# Mutating a minibinder against a CdiI domain

The target is the CdiI C-terminal domain-containing protein of Sorangium cellulosum.

Target sequence: MGLIGERTRLAVDIGECWEGSKQNQHIKVWLGGKDITSVDDVVYLPTFYNNLKNDIEKLKSYAYVSTDDDPSDEALFAHFEATDAVQHRILSLDSTTMSARCYYVYSPDSSYIIFSYWDERHEPRSEAGRVFRVDIEREEIIDTLQEALQNISTKWY

Starting binder sequence: SINLTPPAEPALLEGNELIDKAMRSGKDERYREAVAAIEAHMAESNPEDAQILSELREHFHRAFRKKKAQ

Predicted structure:
Amino acid sequence: MGLIGERTRLAVDIGECWEGSKQNQHIKVWLGGKDITSVDDVVYLPTFYNNLKNDIEKLKSYAYVSTDDDPSDEALFAHFEATDAVQHRILSLDSTTMSARCYYVYSPDSSYIIFSYWDERHEPRSEAGRVFRVDIEREEIIDTLQEALQNISTKWY
Amino acid sequence: SINLTPPAEPALLEGNELIDKAMRSGKDERYREAVAAIEAHMAESNPEDAQILSELREHFHRAFRKKKAQ
């Protein structure tokens, strides 16, 4: 299929069907130059499609969150994990393939995703527990995910 | 079509949360909880949605077995 978006920010790389399956597909997702499907890139397409759609709707309805603090990315990530901040969570497309947990943050001066690898199978091991950040506009995220949705839907029919 | 009926969409969301917990922990009980939830929703679904949920279960089984093999 092909690469959608920009690997240095957000990209979805749609590959071949897995072992001739129509419903299981090789798909890689890239954030900030890193592969967040690094351990297992075989997705179940109906789940992936539905979660992409839900992410787009979440991003479109995302309310600005104001804070009096300016926490480090690590502190903010830890806060989101501790509070189960589902309203910030994105790219939970298929927990069997997504080796990182990702949160979207929108503030007056910035739009970005923070992410950290949770899967102990991810290489290099030195990245385990580290929090990474990619600056990316909300509209770019939405456009990339919408294009991926379009591509996937034509494949089903 | 990949459009799920309203009953199947809540089942997919619940299943995904349980799959997430099983994959993050690697615990067999979390795996069994997720499978049981998927199977319960299959029993209440029309044939098309039940097939989608069955495929999700098989996909999850493949991924969980791969994780446990490490």

All structures here are models, and the effects on binding are estimated from them without any experimental test.

## 1. What happens with threonine in place of the binder's Ile19, valine for Met23, phenylalanine for Arg24 and tyrosine for Glu55?

The first three, in helix 1, touch target Ser95, Thr96 and Trp118 respectively; Glu55, in helix 3, hydrogen-bonds to target Tyr44. Predicted affinity is far lower, so the starting design remains the current lead. The variant cannot be placed reliably, perhaps because both helices lose contacts at once.

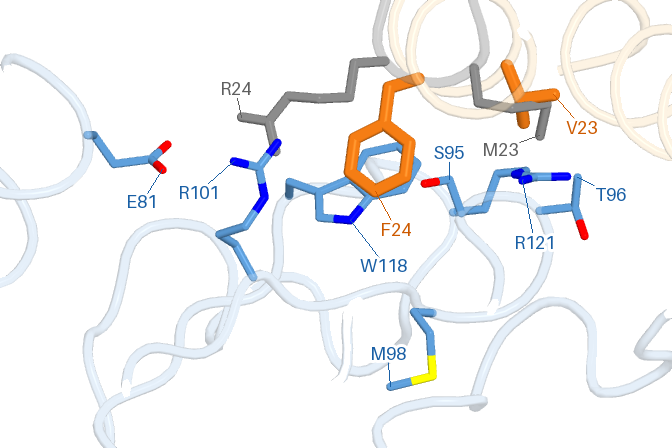
Phe24 and Val23, overlaid on the earlier pose near target Ser95, Thr96 and Trp118, with old side chains gray, new ones orange and target residues blue. Dashes in these pictures mark polar contacts in a single prediction; the text follows the consensus of the predictions, so the two can differ.

## 2. What about tyrosine in place of Asn16 and valine in place of His59?

Asn16 rests against target Thr47, while His59 hydrogen-bonds to target Asn24, Asp94 and Thr96. The calculation strongly disfavors the pair and finds no dependable binding mode. Valine cannot make those bonds, although the bulky tyrosine may also contribute.

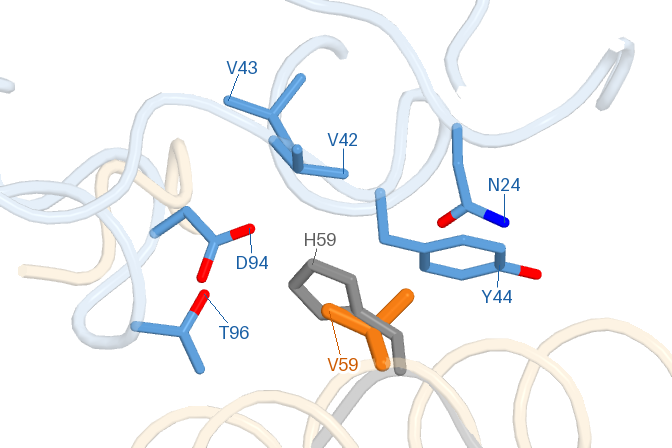
Val59, overlaid on the earlier pose near target Asn24, Asp94 and Thr96.

## 3. How does the binder fare with glutamine in place of His59 and valine in place of Arg62?

Beside His59's polar network, Arg62 forms a salt bridge with target Asp40 and touches target Trp18 and Val42. Predicted affinity falls sharply, and the placement is uncertain. Glutamine can hydrogen-bond but may not reproduce the ring's geometry; the two mutations cannot be separated here.

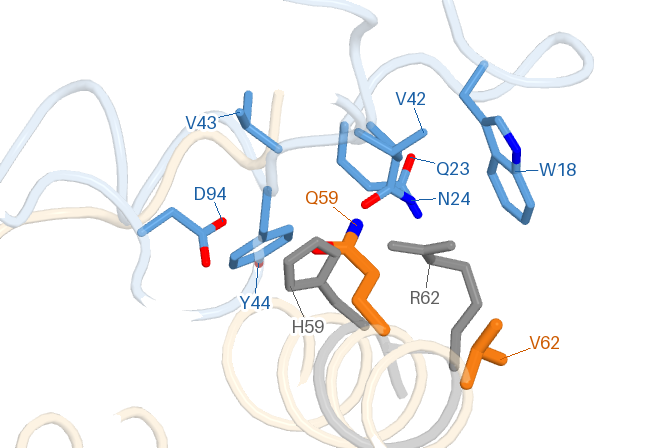
Gln59 and Val62, overlaid on the earlier pose near target Trp18, Val42 and Asp94.

## 4. What comes of arginine in place of Ala40 and tryptophan in place of Phe60?

Ala40, in helix 2, makes no lasting target contact, and Phe60 only grazes target Thr96. Predicted affinity is higher, and this variant becomes the current lead. Trp60 settles against target Thr96, while Arg40 stays clear. Binder Leu4 and Leu56 gain contacts with target Tyr49 and Thr47, though His59 loses its bond to target Asn24. The larger ring plausibly fills space better, but it is not tested alone.

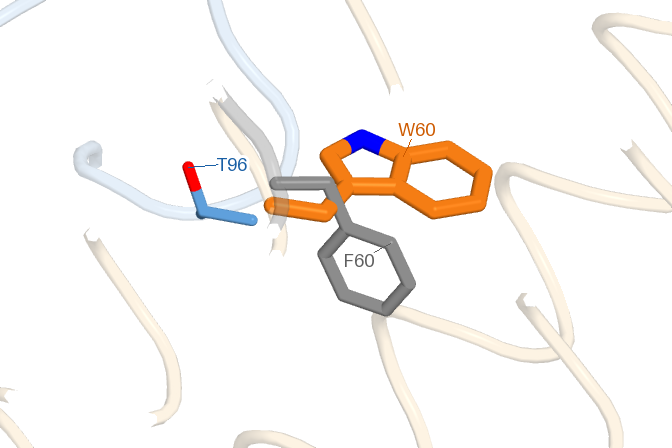
Trp60 beside target Thr96.

## 5. What follows from phenylalanine in place of both Asn3 and Leu56, leucine for Glu55 and arginine for His59?

Asn3 is free of the target, but the other three all touch target Tyr44. The variant is heavily disfavored by the calculation, with no trustworthy pose. Removing Glu55's hydrogen bond while enlarging two nearby side chains may spoil the fit around that tyrosine.

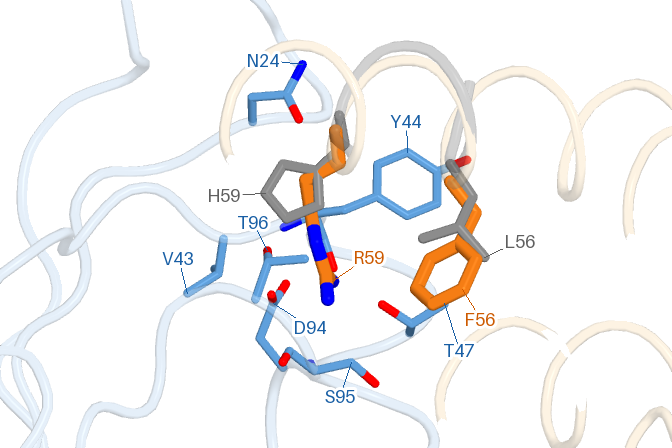
Arg59 and Phe56, overlaid on the earlier pose near target Tyr44 and Asp94.

## 6. What is the effect of serine in place of Pro6, threonine for Asn16, leucine for Ile52 and phenylalanine for Glu55?

In the current lead, Pro6 touches target Asn50, Asn16 hydrogen-bonds to target Ser95, and Ile52 and Glu55 both bond to target Tyr44. Predicted affinity is much lower, and the binder's position is unresolved. Phenylalanine offers no side-chain hydrogen bond, one of several possible causes.

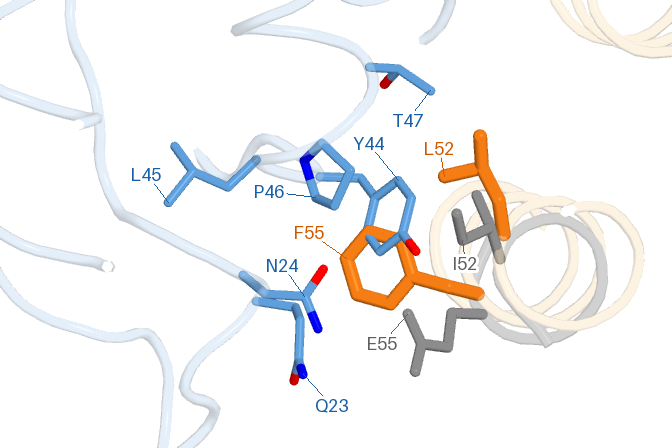
Phe55 and Leu52, overlaid on the earlier pose near target Tyr44 and Pro46.

## 7. And lysine in place of Glu55, with glutamate in place of Leu56?

Both original residues lie against target Tyr44, and Leu56 also reaches target Thr47. The calculation disfavors this by a wide margin and yields no convincing complex. The mutations remove a hydrogen-bond acceptor and put charge where a hydrophobic side chain sat, and either could be costly.

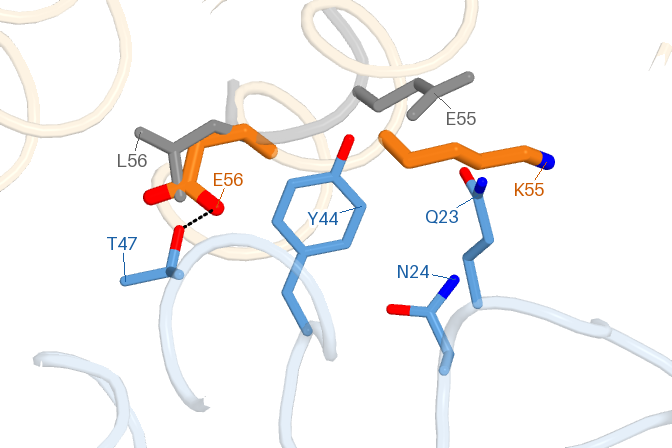
Glu56 and Lys55 near target Tyr44 and Thr47.

## 8. What do valine in place of Ile52 and asparagine in place of Lys67 do?

Ile52 leans on target Tyr44; Lys67 pairs with target Glu120, close to the like-charged target Arg121. Predicted affinity is lower. Val52 keeps the backbone hydrogen bond but loses the packing, and Asn67 trades the salt bridge for a hydrogen bond to target Arg121. Binder Met23 also leaves target Thr96. The losses apparently outweigh the new bonds.

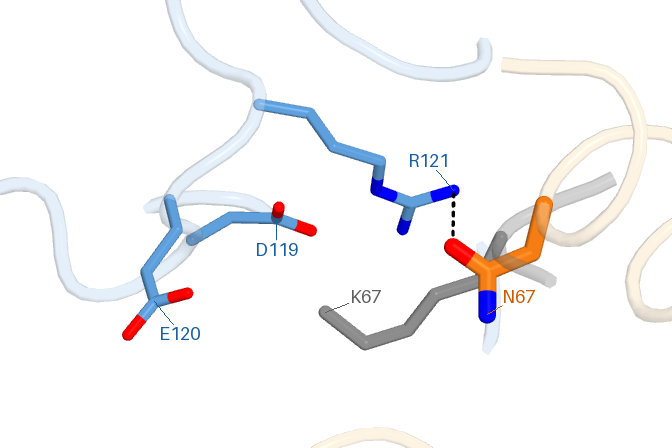
Asn67 near target Glu120 and Arg121.

## 9. How does valine in place of both Ile2 and Ala63 turn out?

Ile2, in the N-terminal loop, brushes target Tyr157, and Ala63 sits against target Thr96. This variant is strongly disfavored by the calculation. Val2 makes only glancing contacts, and Val63 still meets target Thr96, but binder Leu56, His59 and Lys67 each lose an interaction. The branched Val63 may nudge helix 3 outward.

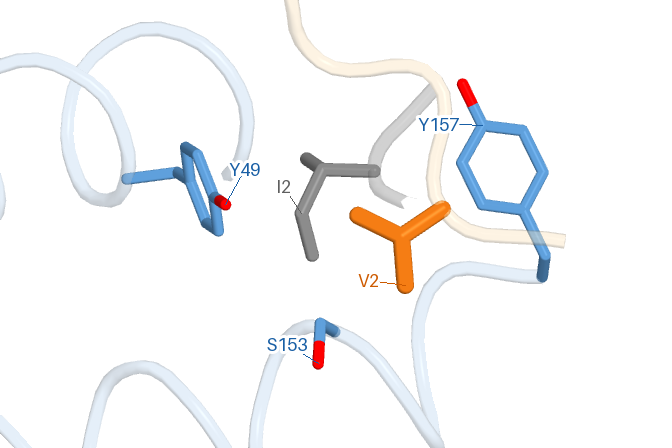
Val2 near target Tyr49, Ser153 and Tyr157.

## 10. What results from tyrosine in place of Glu55 and lysine in place of Arg62?

Glu55 bonds to target Tyr44, and Arg62 to target Asp40. Predicted affinity drops steeply, with no reliable docking. Lysine preserves the charge, so suspicion falls on Tyr55, which also appears in variant 1.

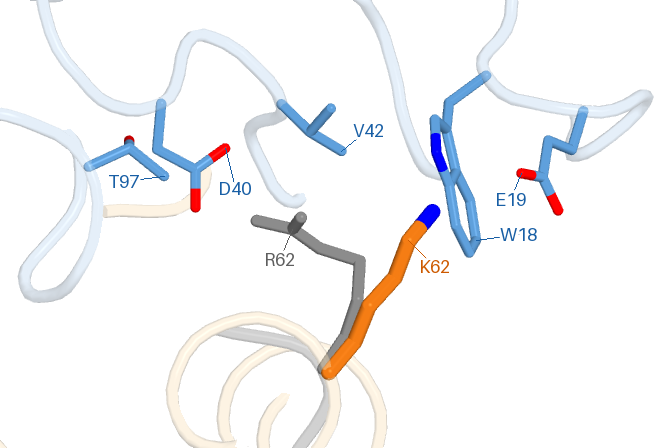
Lys62, overlaid on the earlier pose near target Trp18, Asp40 and Val42.

## 11. What does valine in place of Arg62 do alone?

Arg62 touches target Trp18 and Val42 as well as pairing with target Asp40. The calculation favors the mutation, making this the current lead. Val62 has no steady target contact, and a few contacts elsewhere fade, but binder Glu9 now engages target Asn50 and Lys53, and Leu12 meets target Pro46. Losing the long arginine may let helix 1 seat better. In hindsight, Gln59 is the likelier problem in variant 3.

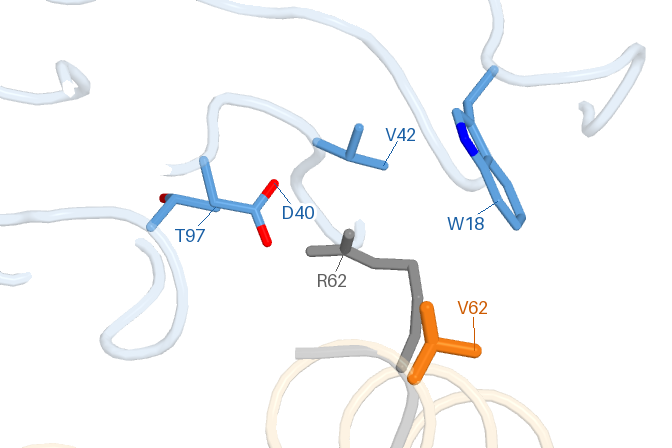
Val62 near target Trp18, Asp40 and Val42.

## 12. What about threonine in place of both Ile19 and Ala63, methionine for Arg24 and asparagine for Leu56?

Ile19 and Ala63 flank target Thr96, Leu56 touches target Tyr44, and Arg24 now pairs with target Glu81. Predicted affinity is far lower, and no pose is well supported. Three nonpolar contacts turn polar and a salt-bridge partner disappears, so the damage may be shared.

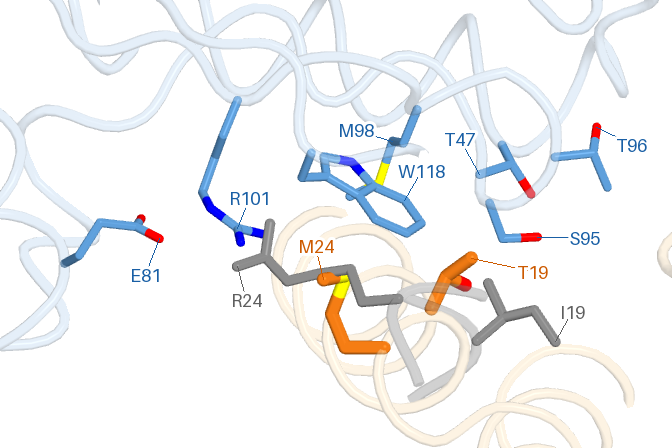
Met24 and Thr19 near target Glu81, Thr96 and Trp118.

## 13. What happens with valine in place of Arg24 and leucine in place of Ile52?

Arg24 reaches target Glu81 and lies along target Trp118 and Arg101, despite the latter's like charge; Ile52 contacts target Tyr44. The pair is sharply disfavored by the calculation, leaving the binding mode unclear. Valine lacks arginine's reach and charge, though leucine's different branching could matter too.

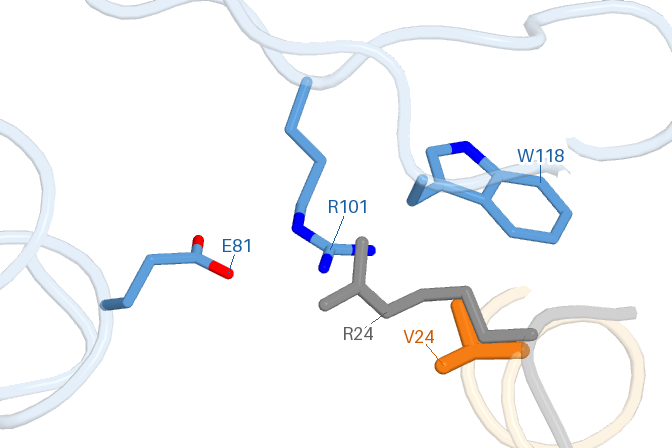
Val24 near target Glu81, Arg101 and Trp118.

## 14. How do leucine in place of Asp20 and arginine in place of Ala63 fare?

Asp20 forms a salt bridge with target Arg101, and Ala63 adjoins target Thr96. Predicted affinity is much lower, without a credible placement. Leucine cannot pair with the target's arginine, and Arg63 may crowd a site suited to something small.

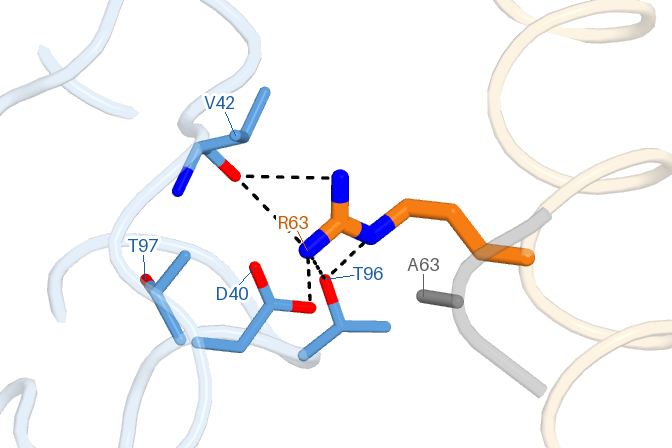
Arg63 near target Asp40, Val42 and Thr96.

## 15. What comes of glycine in place of Ser1, valine for Ala8, alanine for Pro10 and aspartate for Glu58?

Ser1 skims target Ser153, and the others have no persistent target contact. The variant is favored by the calculation and becomes the current lead. Gly1 lightly touches target Ser153 and Tyr157, and the rest stay off the interface. The contacts do not explain the gain.

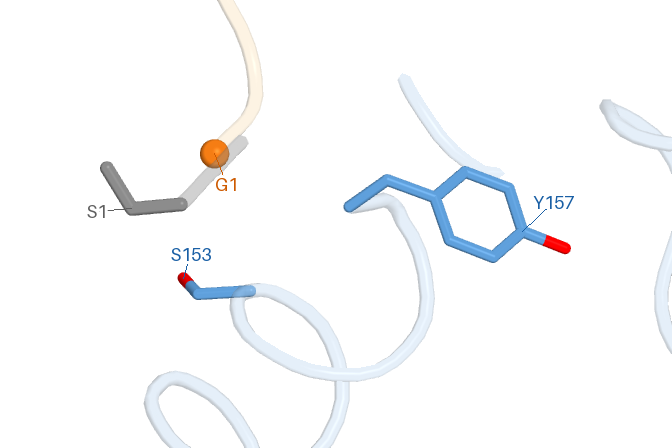
Gly1 near target Ser153 and Tyr157.

## 16. What follows from aspartate in place of Asn16, leucine for Lys27, isoleucine for Val35 and glutamate for Ser54?

Only Asn16 engages the target, touching its Thr47 and hydrogen-bonding to its Ser95. Predicted affinity is essentially unchanged, and the current lead stays. Asp16 keeps those partners and adds a bond to target Asn51, but repulsion from nearby target Asp94 may offset it. The other three remain out of contact.

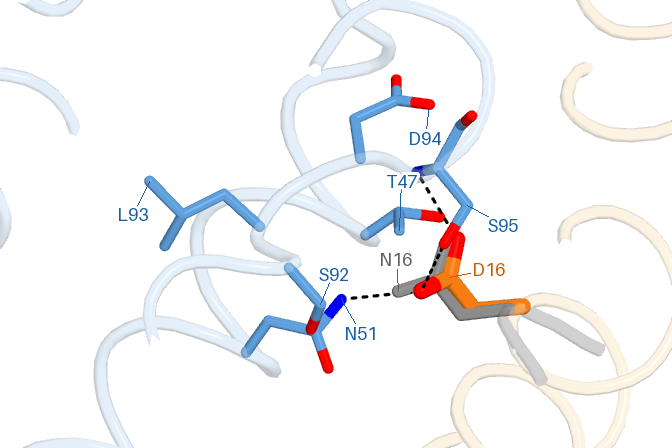
Asp16 near target Asn51, Asp94 and Ser95.

## 17. What do serine in place of Gly1 and tryptophan in place of Phe64 do?

Gly1 grazes target Ser153 and Tyr157, while Phe64 has no regular target partner. The calculation rates the variant about level with the current lead, which is retained. Ser1 brushes target Trp156, and Trp64 remains unengaged, suggesting that glycine was not essential to variant 15's gain.

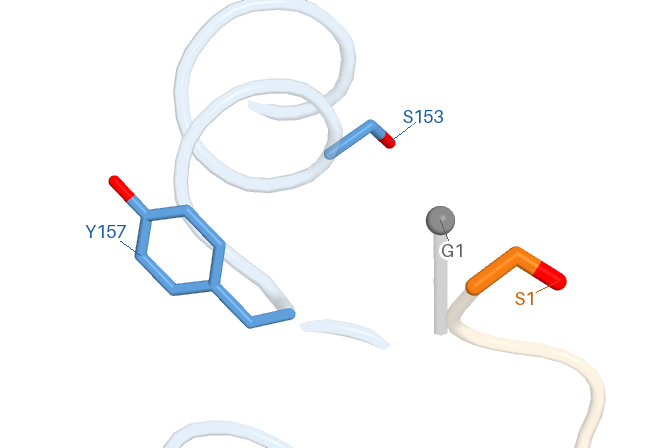
Ser1 near target Ser153 and Tyr157.

## What does this target want from a binder?

The best design is variant 15, with far higher predicted affinity than the start. It carries Gly1, Val8, Ala10, Arg40, Asp58, Trp60 and Val62.

Final binder sequence: GINLTPPVEAALLEGNELIDKAMRSGKDERYREAVAAIERHMAESNPEDAQILSELRDHWHVAFRKKKAQ

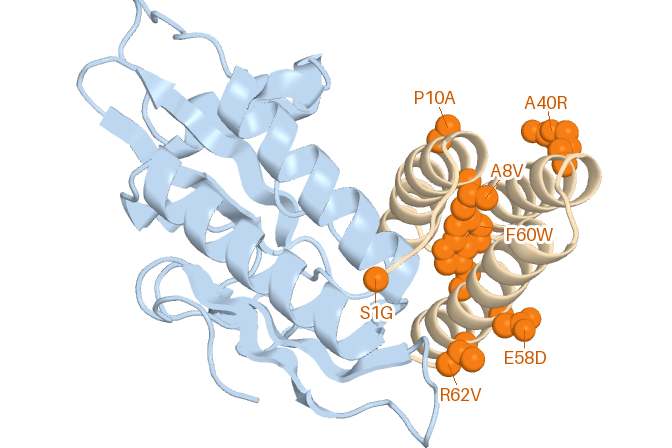
The final complex, with the target pale blue, the binder pale orange and side chains that differ from the start as orange spheres.

In helix 3, the predictions favor hydrophobic Ile52 and Leu56, together with hydrogen-bonding Glu55, around target Tyr44. They also favor His59 bonding to target Asn24, Asp94 and Thr96, a small Ala63 against that threonine, and Lys67 opposite target Glu120. Tryptophan appears to suit position 60, and valine is preferred to arginine at 62.

In helix 1, they favor a compact polar residue at 16 beside target Ser95, and nonpolar Ile19 and Met23 on target Thr96. Binder Glu9, Glu17, Asp20 and Arg24 complement the charges of target Lys53, Arg89, Arg101 and Glu81 respectively.

The calculations argue against replacing Glu55 or His59, enlarging Ala63, making the hydrophobic contacts polar, or removing the charge at 20 or 24. Because those mutations all came in combinations, each individual warning remains an inference.